The target was a Pe-pgrs family protein from Bacillota.

Target sequence: MTKHYTKPVVSIASGLSEGVYAASGATTGALNVTYQGVWDRWGTNGGKGLALANWSGLNGTITLTITFNDTVDQAETDDASVNCSCSGKTATFTFASTATNPLTIGIHLNHGTSIDNLKMDGFTYSVR

Starting nanobody, numbered sequentially: QVQLVESGGALVQPGGSLRLSCAASGFTVNSYTVSWYRQAPGKEREWVAAILRRSSSTSYEDSVKGRFTISRDDARNTVYLQMNSLKPEDTAVYYCARENPGNPRQRYYWGQGTQVTVSS

Predicted starting complex, target first:
Amino acid sequence: MTKHYTKPVVSIASGLSEGVYAASGATTGALNVTYQGVWDRWGTNGGKGLALANWSGLNGTITLTITFNDTVDQAETDDASVNCSCSGKTATFTFASTATNPLTIGIHLNHGTSIDNLKMDGFTYSVR
Amino acid sequence: QVQLVESGGALVQPGGSLRLSCAASGFTVNSYTVSWYRQAPGKEREWVAAILRRSSSTSYEDSVKGRFTISRDDARNTVYLQMNSLKPEDTAVYYCARENPGNPRQRYYWGQGTQVTVSS
């Protein structure tokens, strides 16, 4: 899977658009997501990227929504108790604050855009 | 202990068909993304197809789309690769692999491989 992408570098995204959540005076910075870049390539049409989510001082049920610059087809994590779903350019994760932390998130692309171009545009979260 | 055992590789004429099996133990095949890879002599191992965990979603490398089909049988804990319209370029050792997400130092558990030879 590496003959076309021998030295891929995908920047870790930070400085995310937390304004919507932070404007409420909530726990901005209590949960953070870092996009780690390309995990593997599946020909010209797809592949998998990894992100890490970490948090502290949160109690309850977390709903995390991550927005990317392209349609995301599947999402998974290293914790089976986390509910994952994708819609358009977003992946949404619902889990208890006692879930695996840091949480490793896999983002799959199965369509014609190269995994090398995938970038995280931002994330938001809420706690109930 | 995680194990993957491939079978079904054979010598076949161009245009023929084969079904490869990947029998898994030590994990449930529905719980992890399982892929097929292949490696021809002197070439790098290349991804062929994947079936995503807890999903009927599949994906294929462009050169095999429409000819190969990956599937999963939960009752037999086995993943299959149905290969139709085989070409000499499909000659390779075929490996199944279970993803190990979140561990960049060991991305996959691999089987031993099964040889597919398409003679022209």

All structures and binding outcomes described here came from computational predictions, not measurements.

## Design 1: L52V

The binder's Leu52, in CDR2, had no assignable contacts because the starting complex was uncertain. Under L52V, predicted affinity moved downward. The variant could not be placed reliably either, so contacts offered no explanation. The starting sequence remained the template, the best design so far.

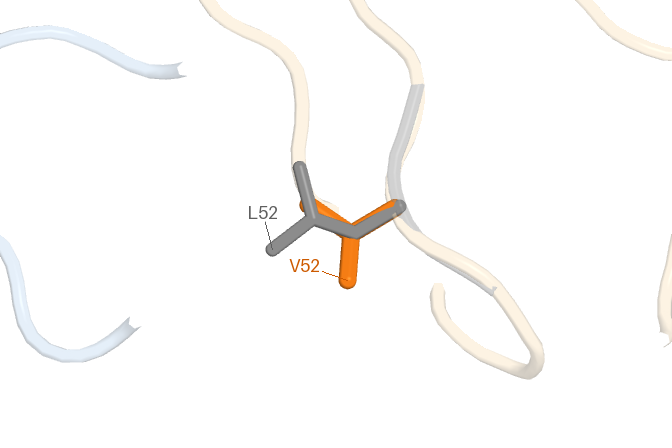
L52V, with the old binder overlaid on the new pose, the old side chain gray and the new one orange; target residues, blue in other close-ups, were too distant to draw. These views use one predicted model apiece and draw its polar contacts as dashes; the discussion ignores those that don't recur across predictions.

## Design 2: R53Y

The binder's Arg53, also in CDR2 and without known partners, became tyrosine. The model suggested that R53Y left affinity about where it was. The binding arrangement stayed unresolved, and the mutation was dropped.

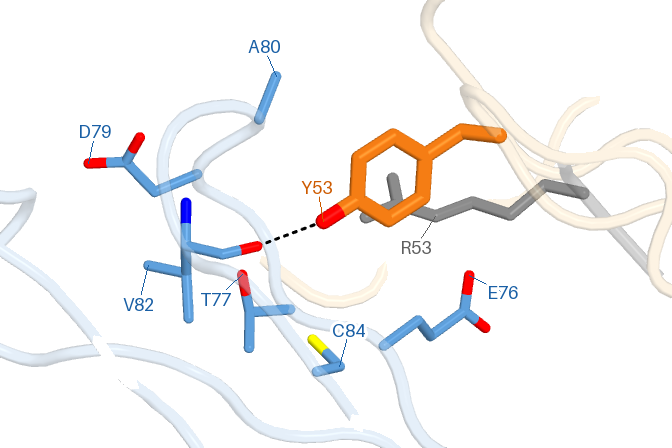
R53Y, with target residues including Glu76, Thr77, Asp79 and Ala80.

## Design 3: P101F

In the binder's CDR3, Pro101, whose contacts were likewise undefined, became phenylalanine. From what the model said, P101F likely enhanced binding. A credible complex emerged, with the ring against target Lys48, Leu50, Glu76, Thr77, Asp78, Thr104, Ile105 and Gly106. A large nonpolar group probably anchored the loop on this mostly strand-built surface. This design became the template.

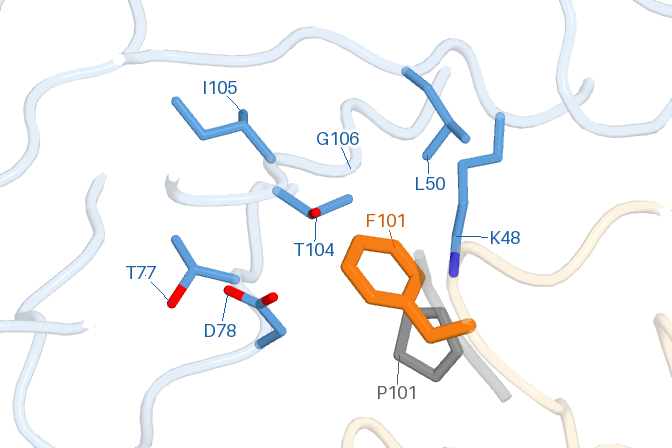
P101F, with target residues including Lys48, Leu50, Thr104 and Ile105.

## Design 4: R107W

The binder's Arg107, in CDR3, lay against target Trp39, hydrogen-bonded to its backbone and formed a salt bridge with target Asp40. The short version for R107W: much worse predicted binding. The nanobody no longer docked convincingly, perhaps because a rigid indole was too bulky beside Trp39. Arginine stayed.

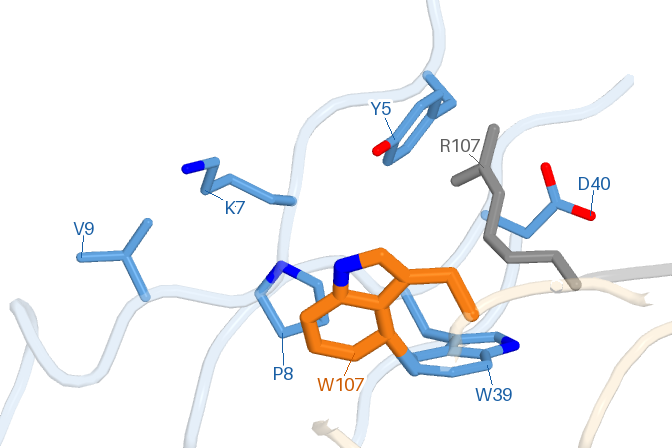
R107W, with target residues including Lys7, Trp39 and Asp40.

## Design 5: S59K

The binder's Ser59, in CDR2, only grazed target Gln74 and Asn110. Under S59K, computed affinity rose. Lysine hydrogen-bonded to both and rested against target Trp42 and Asn110, probably thanks to its longer reach.

Binder Asp62 also gained a hydrogen bond to target Asn45, while binder Thr33, Leu52 and Arg54 lost contacts with target Glu76, Gln74 and Ala80, respectively. S59K joined P101F in the template.

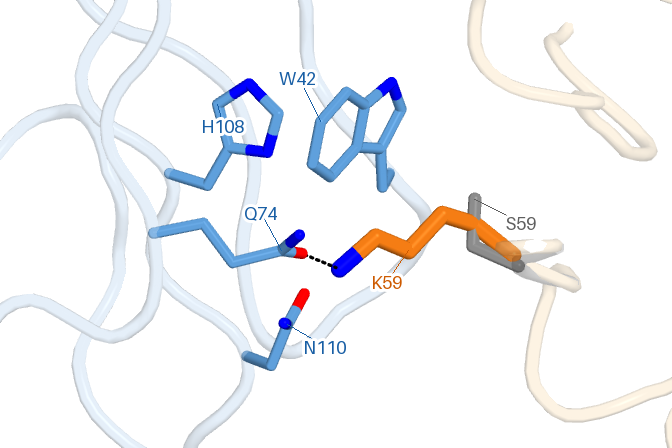
S59K, with the old binder overlaid on the new pose, beside target Trp42, Gln74, His108 and Asn110.

## Design 6: R107A

In this template, binder Arg107 still leaned on target Trp39 and hydrogen-bonded to its backbone. The model suggested that R107A left affinity roughly unchanged. Alanine kept the packing without the hydrogen bond, implying that the bond was dispensable. Binder Lys59 stopped packing against target Asn110, and binder Asp62 lost its bond to target Asn45. The mutation was not kept.

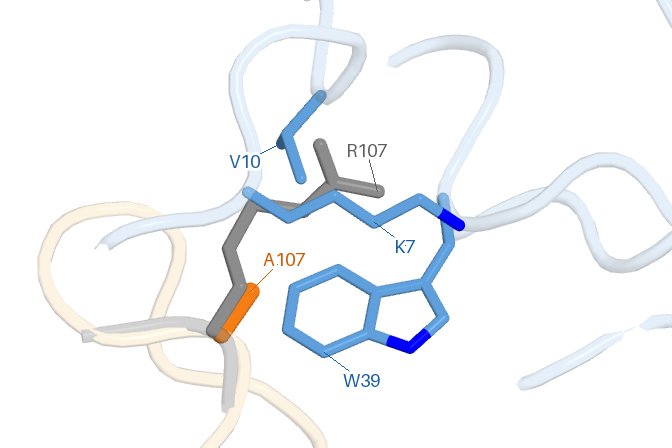
R107A, with the old binder overlaid on the new pose, beside target Lys7, Val10 and Trp39.

## Design 7: R53P

The binder's Arg53 now formed a salt bridge with target Glu76 and a hydrogen bond to the backbone of target Thr77. According to the model, R53P likely diminished binding. Proline made neither interaction and only brushed Glu76. A hydrogen bond from binder Thr33 to that glutamate apparently did not compensate, and arginine was retained.

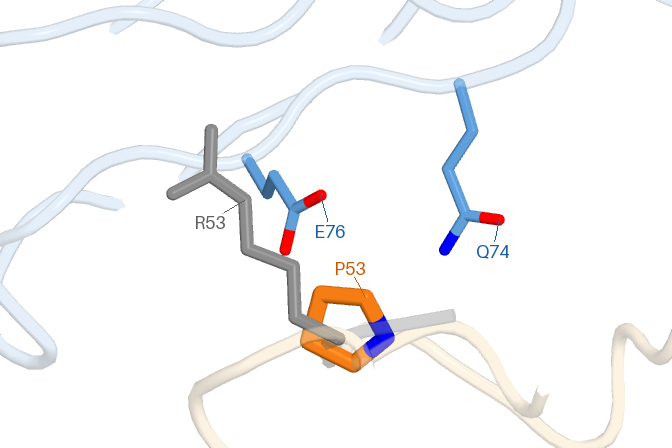
R53P, with the old binder overlaid on the new pose, beside target Gln74 and Glu76.

## Design 8: G102M

The binder's Gly102, in CDR3, made glancing contact with target Trp39, Leu50 and Thr104. In short, G102M was predicted to bind far worse. No dependable complex emerged. The loop may have needed glycine's small size or backbone freedom to seat neighboring Phe101. The template stood.

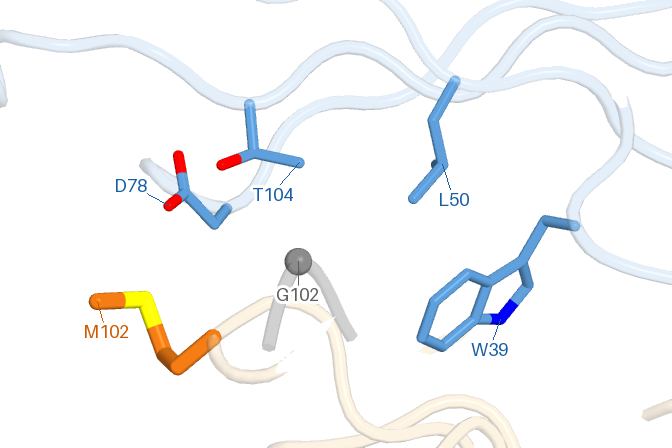
G102M, with target Trp39, Leu50, Asp78 and Thr104.

## Design 9: R107P

Proline replaced binder Arg107, which packed and hydrogen-bonded with target Trp39. Under R107P, modelled affinity fell steeply. The binder's placement became uncertain, and the mutation was discarded. Since alanine had been tolerated, the likely cause was proline's constraint on the backbone rather than the loss of arginine.

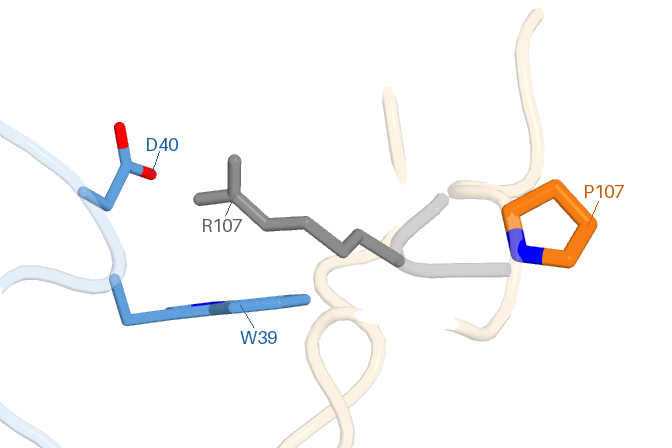
R107P, with target Trp39 and Asp40.

## Design 10: L52D

The binder's Leu52 rested against target His108. The model suggested that L52D left affinity far lower than before. No trustworthy contacts could be read, but aspartate plausibly gave up nonpolar packing and brought a negative charge near target Glu76. The mutation was set aside.

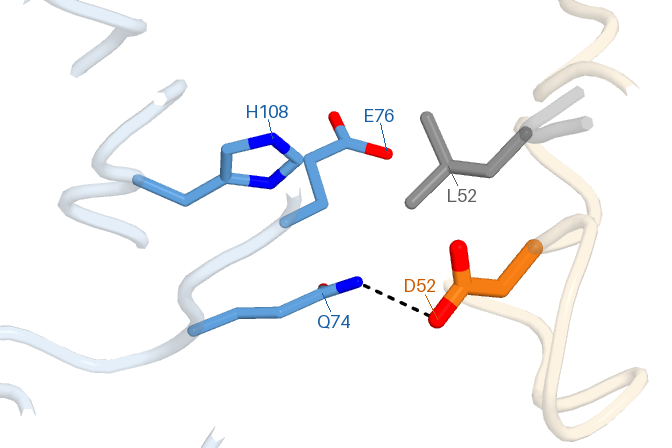
L52D, with target Gln74, Glu76 and His108.

## Design 11: L52V

Binder Leu52, still against target His108, was again changed to valine, now alongside Phe101 and Lys59. From what the model said, L52V likely enhanced binding greatly. Valine kept the His108 contact. Binder Arg54 gained a hydrogen bond to the target's Thr77 backbone and packing against its Ala80, and binder Ser57 bonded to target Gln74. Binder Asp62 lost its bond to target Asn45, and binder Phe101 its packing with target Thr77 and Asp78.

The smaller side chain may have let CDR2 settle closer. Given its opposite effect in the starting sequence, the benefit apparently depended on one or both earlier mutations. This design became the template.

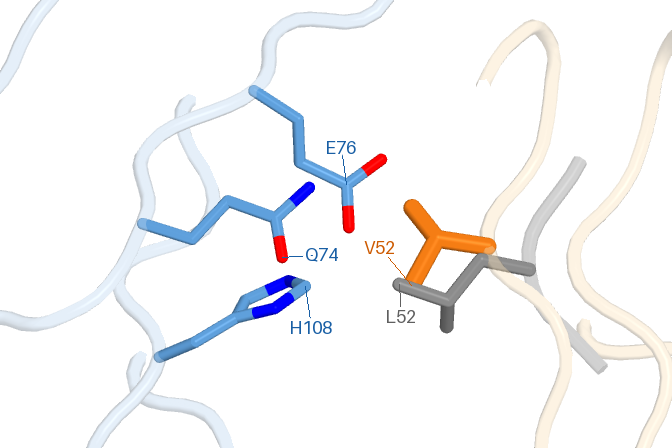
L52V, with target Gln74, Glu76 and His108.

## Design 12: K59S

Binder Lys59, now lying against target Trp42 and His108 and hydrogen-bonded to target Gln74, was returned to serine. The short version for K59S: much weaker expected binding. Serine packed only against target Asn110.

Binder Val52 shifted from target His108 to Gln74 and Glu76, and binder Thr33 bonded to that glutamate. Binder Tyr37 and Arg54 lost their hydrogen bonds to target Asp40 and Thr77. Lysine therefore seemed to hold the wider interface in register, and it was kept.

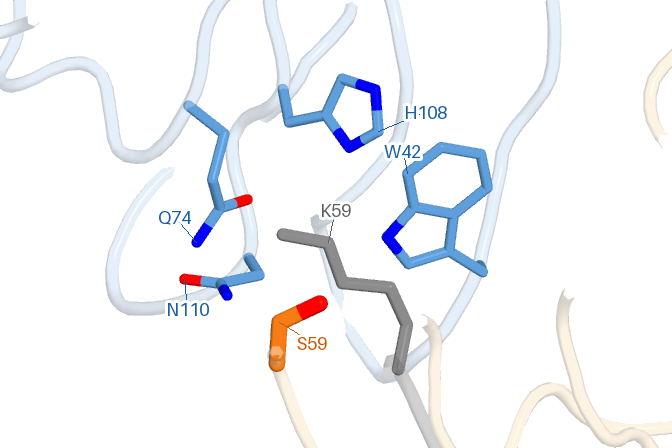
K59S, with target Trp42, Gln74, His108 and Asn110.

## Design 13: N100M

The binder's Asn100, in CDR3, scarcely reached target Trp39. Under N100M, predicted affinity dropped sharply. The complex became ill-defined. So marginal a contact could not explain this, although asparagine may have supported the loop's shape. The template was unchanged.

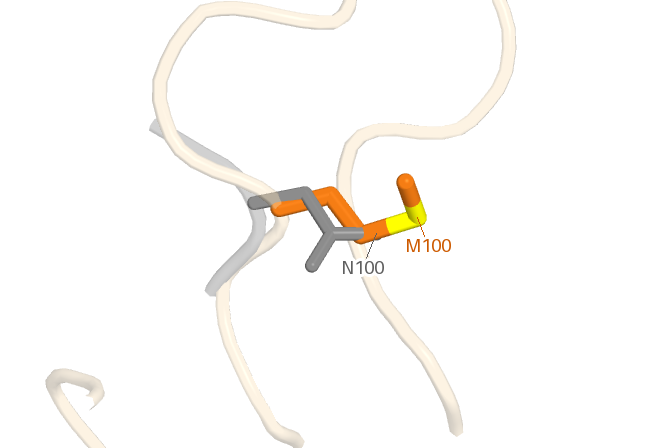
N100M, with the variant overlaid on the earlier pose and no target residue near enough to draw.

## Design 14: R107K

Lysine replaced binder Arg107, which still sat against target Trp39 and bonded to its backbone. The model suggested that R107K left affinity essentially as before. Lysine reproduced both contacts, as seemed reasonable for another long, flexible cation, and binder Asp62 regained its bond to target Asn45. The template kept arginine.

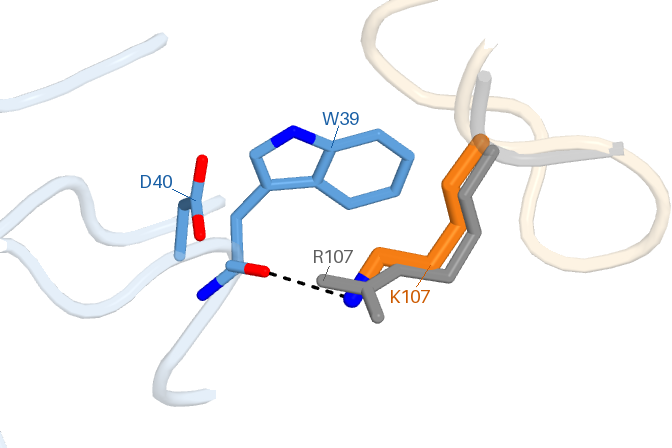
R107K, with target Trp39 and Asp40.

## Design 15: Y108H

The binder's Tyr108, in CDR3, hydrogen-bonded to target Asp40. By the model's account, Y108H likely weakened binding. Histidine hardly met Asp40, probably being too short to replace the hydroxyl. Binder Phe101 regained packing with target Thr77 and Asp78, but binder Arg54 lost its bond to the Thr77 backbone. Tyrosine stayed.

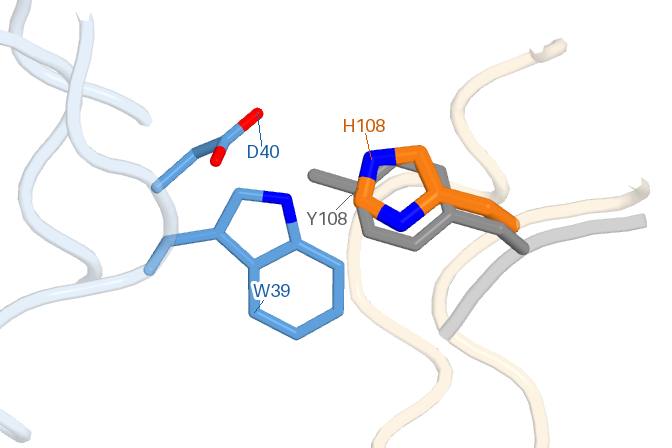
Y108H, with target Trp39 and Asp40.

## Design 16: S57T

The binder's Ser57, in CDR2, hydrogen-bonded to target Gln74. The prediction for S57T, in brief: likely worse binding. Threonine only skimmed Gln74, and binder Arg54 lost its contacts with target Thr77 and Ala80. The added methyl group may have nudged the loop away. The mutation was not adopted.

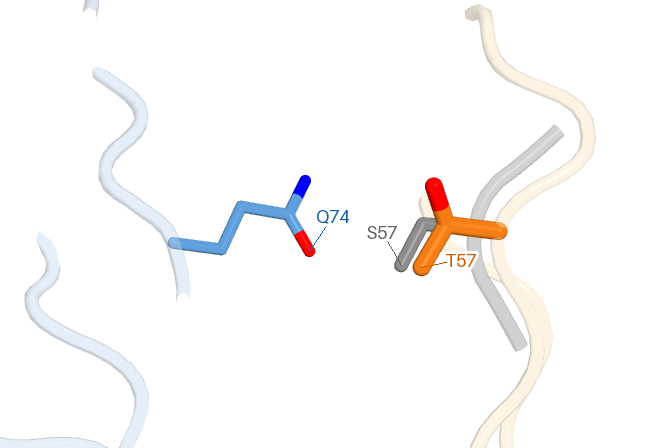
S57T, with target Gln74.

## The resulting design

Design 11, carrying L52V, S59K and P101F, was the best overall. Its interface was modelled with confidence, and it was predicted to bind far better than the start.

Final sequence: QVQLVESGGALVQPGGSLRLSCAASGFTVNSYTVSWYRQAPGKEREWVAAIVRRSSSTKYEDSVKGRFTISRDDARNTVYLQMNSLKPEDTAVYYCARENFGNPRQRYYWGQGTQVTVSS

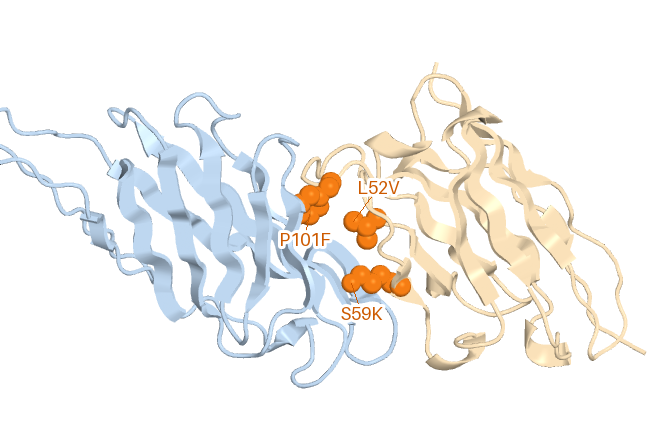
The final complex, with the target pale blue, the binder pale orange and the side chains changed from the start as orange spheres.

## What the predictions favored

In CDR3, the predictions favored an aromatic anchor, Phe101, against target Trp39, Lys48, Leu50 and Thr104 through Gly106, flanked by binder Asn100 and Gly102. Binder Tyr108 was preferred over histidine for reaching target Asp40, while position 107 accepted arginine, lysine or alanine beside target Trp39.

In CDR2, they favored a long Lys59 reaching target Trp42, Gln74 and His108, a positive Arg53 opposite target Glu76, and a small polar Ser57 at target Gln74. With Phe101 and Lys59 present, compact nonpolar Val52 was preferred against target His108.

Untested binder residues completed the interface: Arg54 met target Thr77 and Ala80, Glu99 met target Trp39 and Lys48 despite nearby acidic residues, and framework Tyr37 and Trp47 met target Asp40 and Trp42, respectively.

The binder changes that the predictions disfavored were methionine at 100 or 102, tryptophan or proline at 107, aspartate at 52, proline at 53, threonine at 57, serine at 59 and histidine at 108.